# Swapping residues in a minibinder for a gp53-like domain

The target is a gp53-like domain-containing protein from Megamonas funiformis.

Target sequence: MFHSPHCSHNRQWGNNNGQGSYSRKVYSFPVAYSSAVYMMSANPKGNVGTGATKNAHSANVESLTQFSISVGEHSSMFWFSIGK

Starting binder: SKDDELFNRAVGEMFRRLDERLPKAKNPLERLAAIRRVAREVLAKFEAEDPAVRGSPAMNFLRVLIKELAEDAKAEYRAAKARGIEFDPALLLQ

This is the structural model for those sequences.
Amino acid sequence: MFHSPHCSHNRQWGNNNGQGSYSRKVYSFPVAYSSAVYMMSANPKGNVGTGATKNAHSANVESLTQFSISVGEHSSMFWFSIGK
Amino acid sequence: SKDDELFNRAVGEMFRRLDERLPKAKNPLERLAAIRRVAREVLAKFEAEDPAVRGSPAMNFLRVLIKELAEDAKAEYRAAKARGIEFDPALLLQ
Repeated sequence: MFHSPHCSHNRQWGNNNGQGSYSRKVYSFPVAYSSAVYMMSANPKGNVGTGATKNAHSANVESLTQFSISVGEHSSMFWFSIGK
Repeated sequence: SKDDELFNRAVGEMFRRLDERLPKAKNPLERLAAIRRVAREVLAKFEAEDPAVRGSPAMNFLRVLIKELAEDAKAEYRAAKARGIEFDPALLLQ
């Protein structure tokens, strides 16, 4: 019997290919955390020259299995998470 | 894409460094400080090794993450203090 104690259970990251303006979208973590989400961050990929200060956005933990990203402007996002 | 590959490399380096540091963190504030410190180290390493990556989406992500972690640490410090838990305020420094 195999078990897979991979680091992906503690650390996950990814991106999306765009999220429409003024929207909140829920995503599943690729691997559910078992007990806690310590942090969740998401930021626009291509927003450097237009100033991230104009593009209101947030990332929120919804559960051990899901997070959400809210954006003002249409944005492709990197995201990063640590948990257990 | 080229931007995705750079992001993957940077996060990979962060996770390698965090494997050494996160087990040593004794509380949420130390955990945030460790993550922030590693993010700063990786940002500096990548931009020193290849200045052309400066201003890329991946490096910008690290800059924003460092700022967010500083704000999260301040919030955690205030919340703990309100509960009567006194952390070393030096943990809020970069």

Nothing here is measured in a lab: every structure is predicted, and each effect is judged by a computed interface score.

## Round 1: Phe7Arg and Pro57Phe

The starting binder, our first reference, receives arginine in place of Phe7 and phenylalanine in place of Pro57. Phe7 rests against the target's Trp13 and Phe78, and Pro57 against its Lys45 and Phe78.

The variant ranks far worse and cannot be placed confidently. A charge on this aromatic patch may be costly, though the added bulk at 57 could also be responsible.

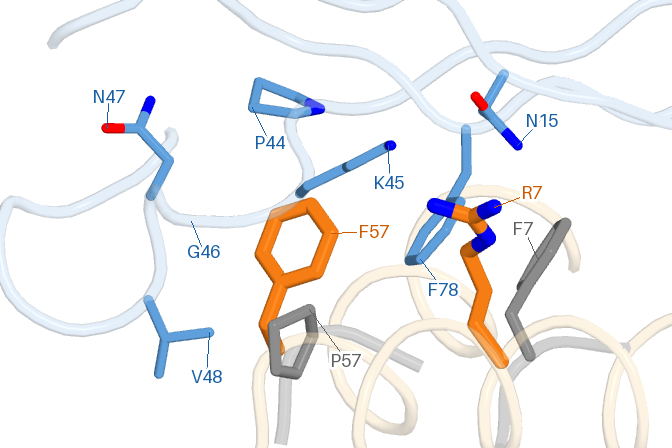
Phe7Arg and Pro57Phe overlaid on the reference pose near target Lys45 and Phe78, with old side chains gray, new ones orange and target residues blue. These views use one predicted model apiece and draw its polar contacts as dashes; some don't hold up in repeat predictions, and the text doesn't count them.

## Round 2: Asp4Thr, Ser56Tyr and Ala58Trp

Next come threonine in place of Asp4, tyrosine in place of Ser56 and tryptophan in place of Ala58. Asp4 forms a salt bridge with target Lys45, loop residue Ser56 has no steady partner, and Ala58 grazes target Phe78.

By the score, this design is inferior. Its position is uncertain, so a lost charge pair and crowding are only possible explanations.

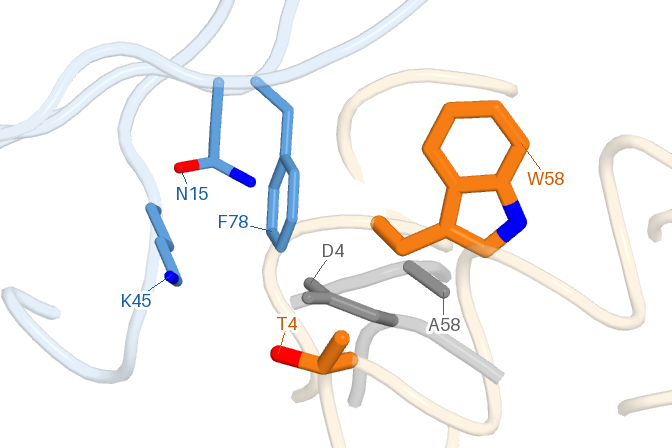
Asp4Thr and Ala58Trp near target Asn15, Lys45 and Phe78.

## Round 3: Gly12Ser and Ala52Ser

Serine goes in place of both Gly12, in helix 1, and Ala52, in a loop. Neither original residue consistently touches the target.

The pair ranks better and becomes the reference. Ser12 brushes target Trp13, binder Asn8 now hydrogen-bonds to that tryptophan, and binder Phe15 reaches target Ile82. Replacing a flexible glycine may steady the helix, but neither swap is tested alone.

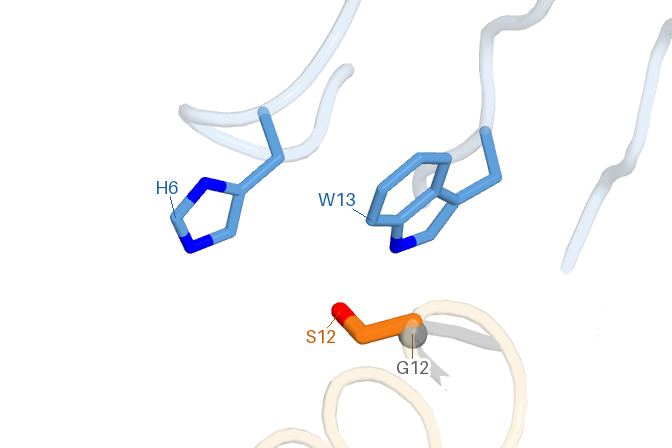
Gly12Ser beside target His6 and Trp13.

## Round 4: Ala58Leu and Glu68Lys

Helix 3 takes leucine in place of Ala58, which skims target Phe78, and lysine in place of Glu68, which hydrogen-bonds to target Ser41 and Asn43.

The result is far inferior by the score, with no reliable placement. Lysine cannot accept hydrogen bonds as glutamate does, which may matter, although the leucine could contribute.

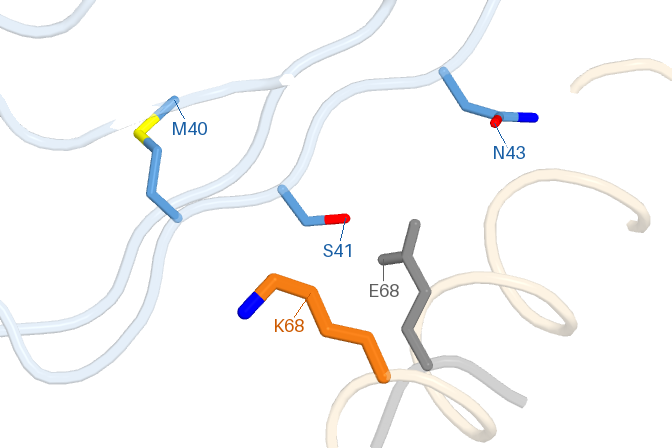
Glu68Lys near target Ser41 and Asn43.

## Round 5: Asp4Gln

The only swap is glutamine in place of Asp4, the helix 1 partner of target Lys45.

It ranks worse. Gln4 hydrogen-bonds to target Asn15 instead, and this neutral contact apparently fails to make up for the salt bridge.

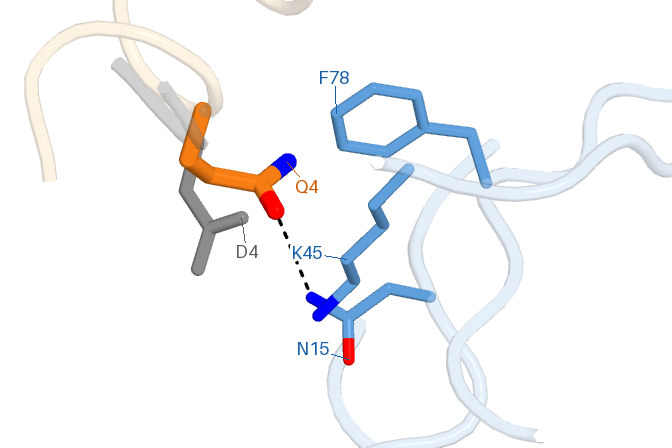
Asp4Gln with target Asn15 and Lys45.

## Round 6: Glu68Leu

This round puts leucine in place of Glu68, whose partners are target Ser41 and Asn43.

The design ranks far worse, and no trustworthy arrangement emerges. A bulky, greasy side chain probably sits poorly beside these polar target residues.

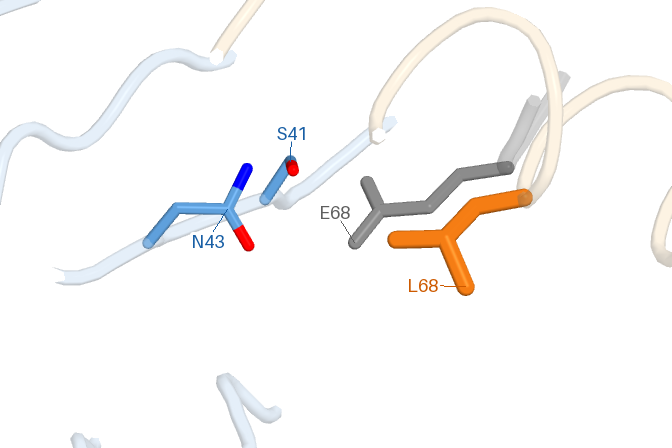
Glu68Leu beside target Ser41 and Asn43.

## Round 7: Arg31Met and Val53Ser

The binder gets methionine in place of Arg31, which leans from helix 2 onto target Tyr38, and serine in place of Val53, a loop residue without a lasting target contact.

The score marks the pair as far inferior. With no dependable model of the complex, contacts cannot say which swap is responsible.

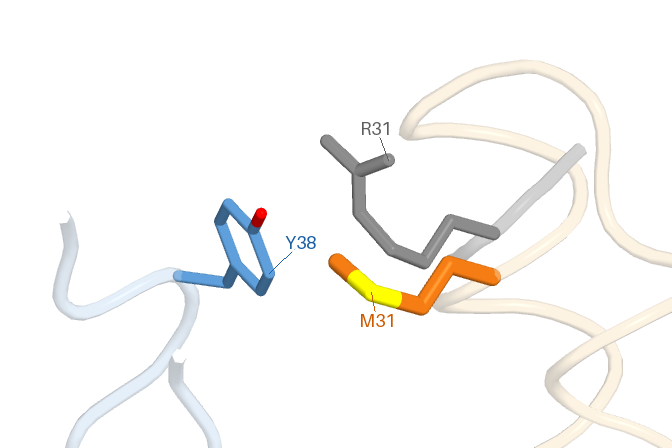
Arg31Met next to target Tyr38.

## Round 8: Val11Leu and Ala58Glu

Here leucine stands in place of Val11, and glutamate in place of Ala58. Val11 nestles against target Trp13 and Phe80, while Ala58 just reaches target Phe78.

This combination ranks worse. Leu11 keeps both partners and Glu58 meets Phe78, but binder Phe61 loses target Ala42 and Trp79, and binder Asn60 loses target Val48. The larger side chains may nudge helix 3 out of position.

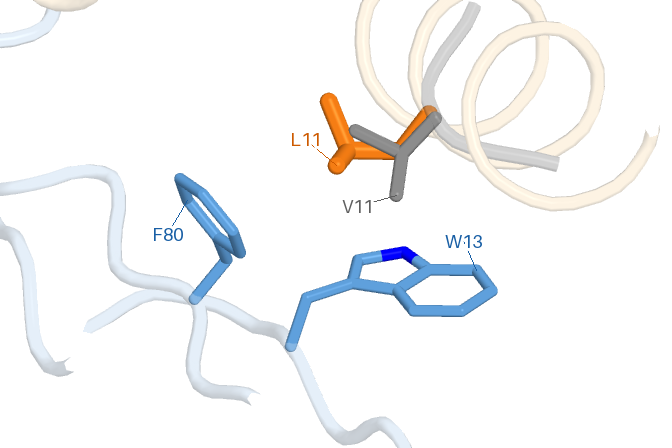
Val11Leu against target Trp13 and Phe80.

## Round 9: Phe15Tyr and Leu65His

The swaps are tyrosine in place of Phe15 and histidine in place of Leu65. Phe15 covers the target's Arg11, Trp13, Phe80 and Ile82, and Leu65 also touches Phe80.

The variant is inferior by the score. The binder shifts: Tyr15 retains only Arg11 and Phe80, His65 adds target Met39, and binder Met14, Arg31 and Ile35 lose contacts. Added polarity probably suits this largely hydrophobic surface poorly.

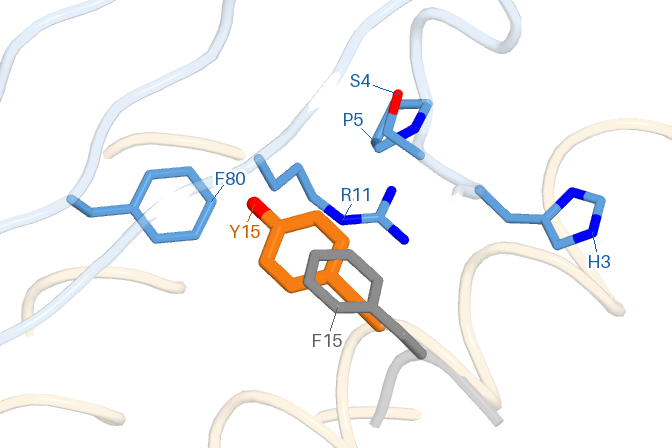
Phe15Tyr near target Arg11 and Phe80, with the old binder overlaid on the new pose.

## Round 10: Asn8Asp

Helix 1 receives aspartate in place of Asn8, which hydrogen-bonds to target Trp13.

The design ranks far better and takes over as the reference. Asp8 keeps that bond and adds one to target Ser4. Similar in size to asparagine but negatively charged, aspartate is plausibly a better hydrogen-bond acceptor here.

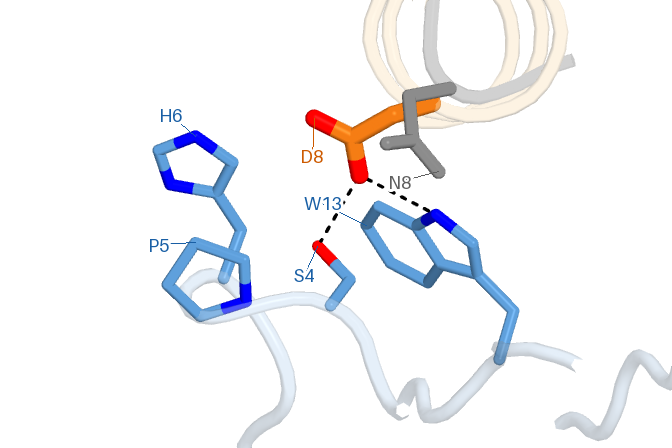
Asn8Asp with target Ser4 and Trp13.

## Round 11: Lys2Glu, Val11Met and Asn60Lys

This variant has glutamate in place of Lys2, methionine in place of Val11 and lysine in place of Asn60. Lys2 has no regular partner, Val11 contacts target Trp13 and Phe80, and Asn60 contacts target Val48.

Together they rank worse. Those contacts persist, but binder Asp8 loses its bond to target Ser4. The longer methionine might displace helix 1, though its effect is not isolated.

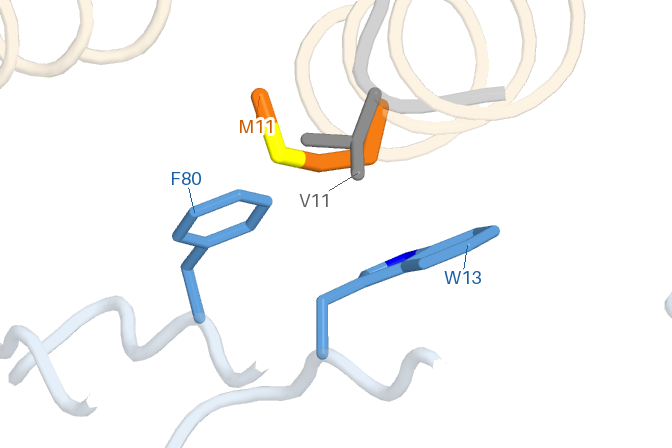
Val11Met beside target Trp13 and Phe80.

## Round 12: Asp8Asn, Val11Asp and Ser12Glu

Helix 1 now carries asparagine in place of Asp8, aspartate in place of Val11 and glutamate in place of Ser12. On the target, Asp8 bonds to Ser4 and Trp13, Val11 lies against Trp13 and Phe80, and Ser12 grazes His6 and Trp13.

The trio ranks far worse and has no confident placement. It undoes the round 10 swap, and a charge facing aromatic rings likely adds to the cost.

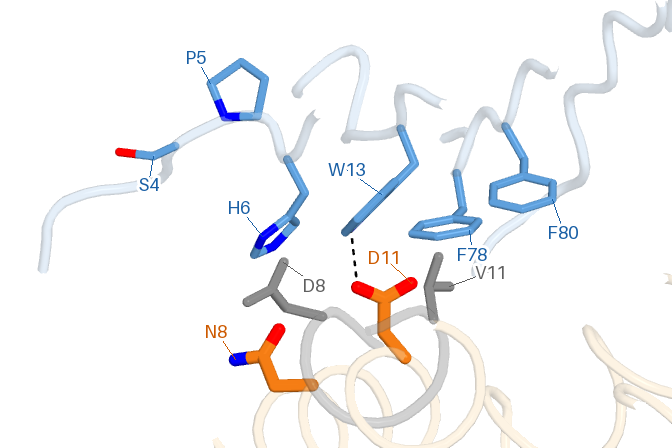
Val11Asp and Asp8Asn near target Ser4, Trp13 and Phe80.

## Round 13: Leu18Ile

Isoleucine goes in place of Leu18, a helix 1 residue in faint contact with target Ile82.

By the score, the result is far inferior. Ile18 brushes target Phe80 and Ile82, while binder Asp8, Phe15 and Glu68 lose target Ser4, Ile82 and Asn43, respectively. Branching closer to the backbone may disturb how the helix sits.

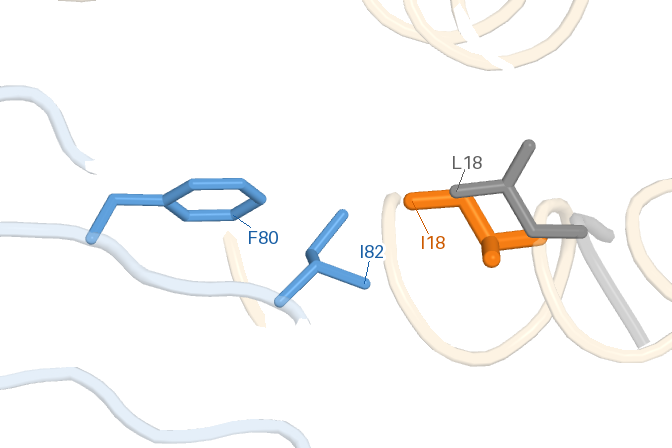
Leu18Ile near target Phe80 and Ile82.

## Round 14: Asp4Glu and Phe7Trp

This round tries glutamate in place of Asp4, which pairs with target Lys45, and tryptophan in place of Phe7, which touches target Trp13, Gly14 and Phe78.

It ranks far worse. The salt bridge survives, and Trp7 adds target Phe80 and a hydrogen bond to the Gly14 backbone. However, binder Asp8 and Glu68 lose their bonds to target Ser4 and Asn43, suggesting that extra local bulk compromises the wider fit.

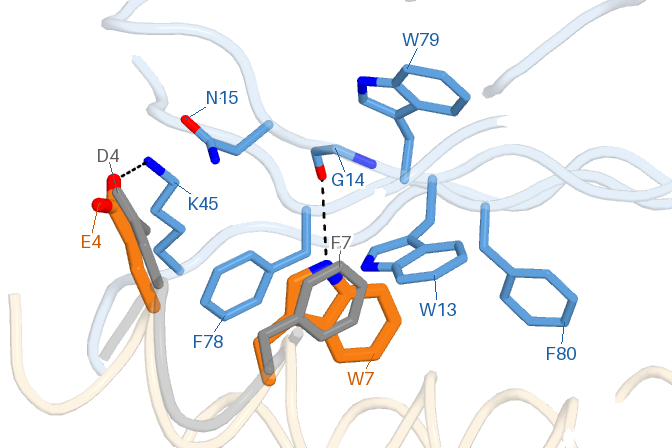
Phe7Trp and Asp4Glu among target Trp13, Gly14, Lys45 and Phe78.

## Round 15: Ala39Gly, Leu65Ile and Glu86Lys

The binder takes glycine in place of Ala39 in helix 2, isoleucine in place of Leu65 in helix 3, and lysine in place of Glu86 in a loop. Only Leu65 has a steady target partner, Phe80.

Superior by the score, this becomes the reference. Ile65 stays on Phe80, binder Asp3 and Ala58 settle against target Phe78, and binder Phe61 gains target Ser41. Contacts with target Ser4 and Tyr38 disappear, as does that between binder Ile35 and target Ile82, so the cause is unclear.

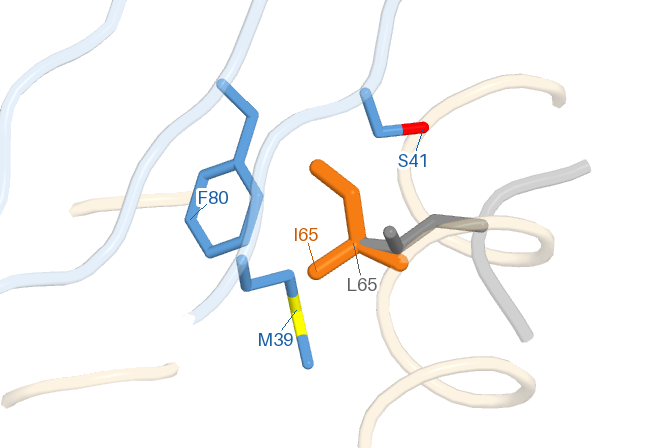
Leu65Ile near target Met39, Ser41 and Phe80.

## Round 16: Phe15Trp, Gly55Asn and Asp72Met

Next are tryptophan in place of Phe15, asparagine in place of Gly55 and methionine in place of Asp72. Phe15 spans target Arg11, Trp13, Phe80 and Ile82, loop residue Gly55 has no stable contact, and Asp72 in helix 3 skims target Met39.

The design ranks better, and all three swaps carry forward. Trp15 keeps the same partners, Asn55 finds none, Met72 takes over from binder Leu69 against Met39, and binder Asp8 regains target Ser4. Fuller hydrophobic coverage is a plausible shared explanation.

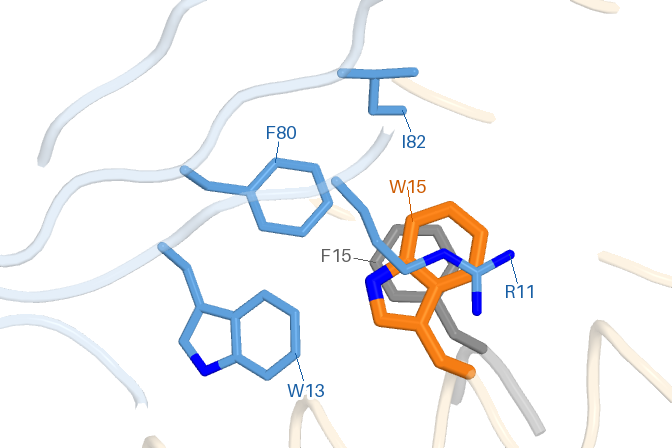
Phe15Trp against target Arg11, Trp13, Phe80 and Ile82.

## Round 17: Pro57Asp, Glu68Ser and Leu69Met

Helix 3 receives aspartate in place of Pro57, serine in place of Glu68 and methionine in place of Leu69. On the target, Pro57 meets Lys45 and Gly46, Glu68 touches Met39 and bonds to Ser41, and Leu69 grazes Met39 and Ile82.

The variant ranks about level, so the reference stays. Ser68 lacks the Ser41 bond, but Asp57 bonds to the Gly46 backbone and Met69 rests on target Met39, Phe80 and Ile82. Gains and losses may cancel.

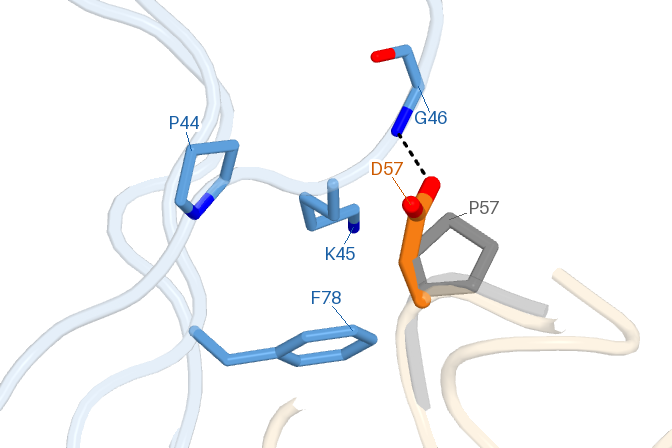
Pro57Asp beside target Pro44, Lys45 and Gly46.

## Round 18: Asp8Gly, Val11Met and Trp15Tyr

This design has glycine in place of Asp8, methionine in place of Val11 and tyrosine in place of Trp15. All three originals contact target Trp13. Asp8 also bonds to target Ser4, Val11 touches target Phe80, and Trp15 covers target Arg11, Phe80 and Ile82.

It ranks far worse. Met11 keeps its partners, but Gly8 loses the hydrogen bonds and Tyr15 loses Trp13 and Ile82, probably loosening helix 1's modelled hold.

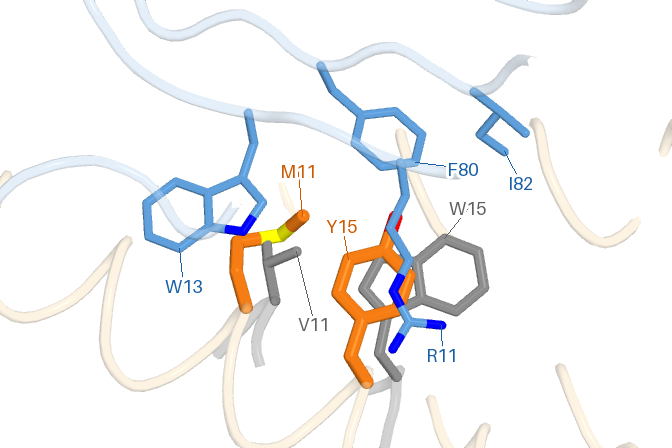
Trp15Tyr and Val11Met near target Arg11, Trp13, Phe80 and Ile82.

## The resulting design

The best design is the one from round 16, which ranks far better than the start and has a confidently predicted interface.

Final binder: SKDDELFDRAVSEMWRRLDERLPKAKNPLERLAAIRRVGREVLAKFEAEDPSVRNSPAMNFLRVIIKELAEMAKAEYRAAKARGIKFDPALLLQ

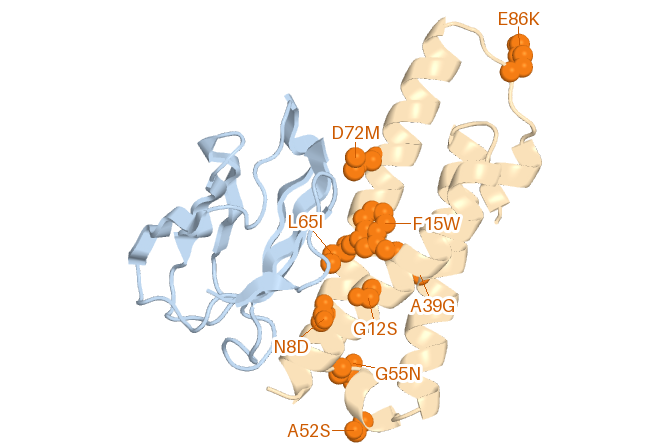
The final complex, with the target pale blue, the binder pale orange and side chains that differ from the start as orange spheres.

## What this target wants

The predictions favor hydrophobic coverage of the target's strand residues Trp13, Phe78, Phe80 and Ile82. The binder supplies Phe7, Val11, Met14 and Trp15 from helix 1, and Ala58, Phe61 and Ile65 from helix 3, with Met72 extending to target Met39.

Around that core, they favor acidic binder residues: Asp8 for target Ser4 and Trp13, the clearest single gain, and Asp4 for target Lys45. Binder Asp19, never varied, pairs with target Arg11. Glutamate suits binder position 68 beside target Ser41, although serine is tolerated alongside other swaps.

In the binder, the predictions argue against glutamine at 4, isoleucine at 18 and leucine at 68. Combined swaps also suggest avoiding larger residues at 11 and 58, arginine or tryptophan at 7, charge at 11, tyrosine at 15 and lysine at 68.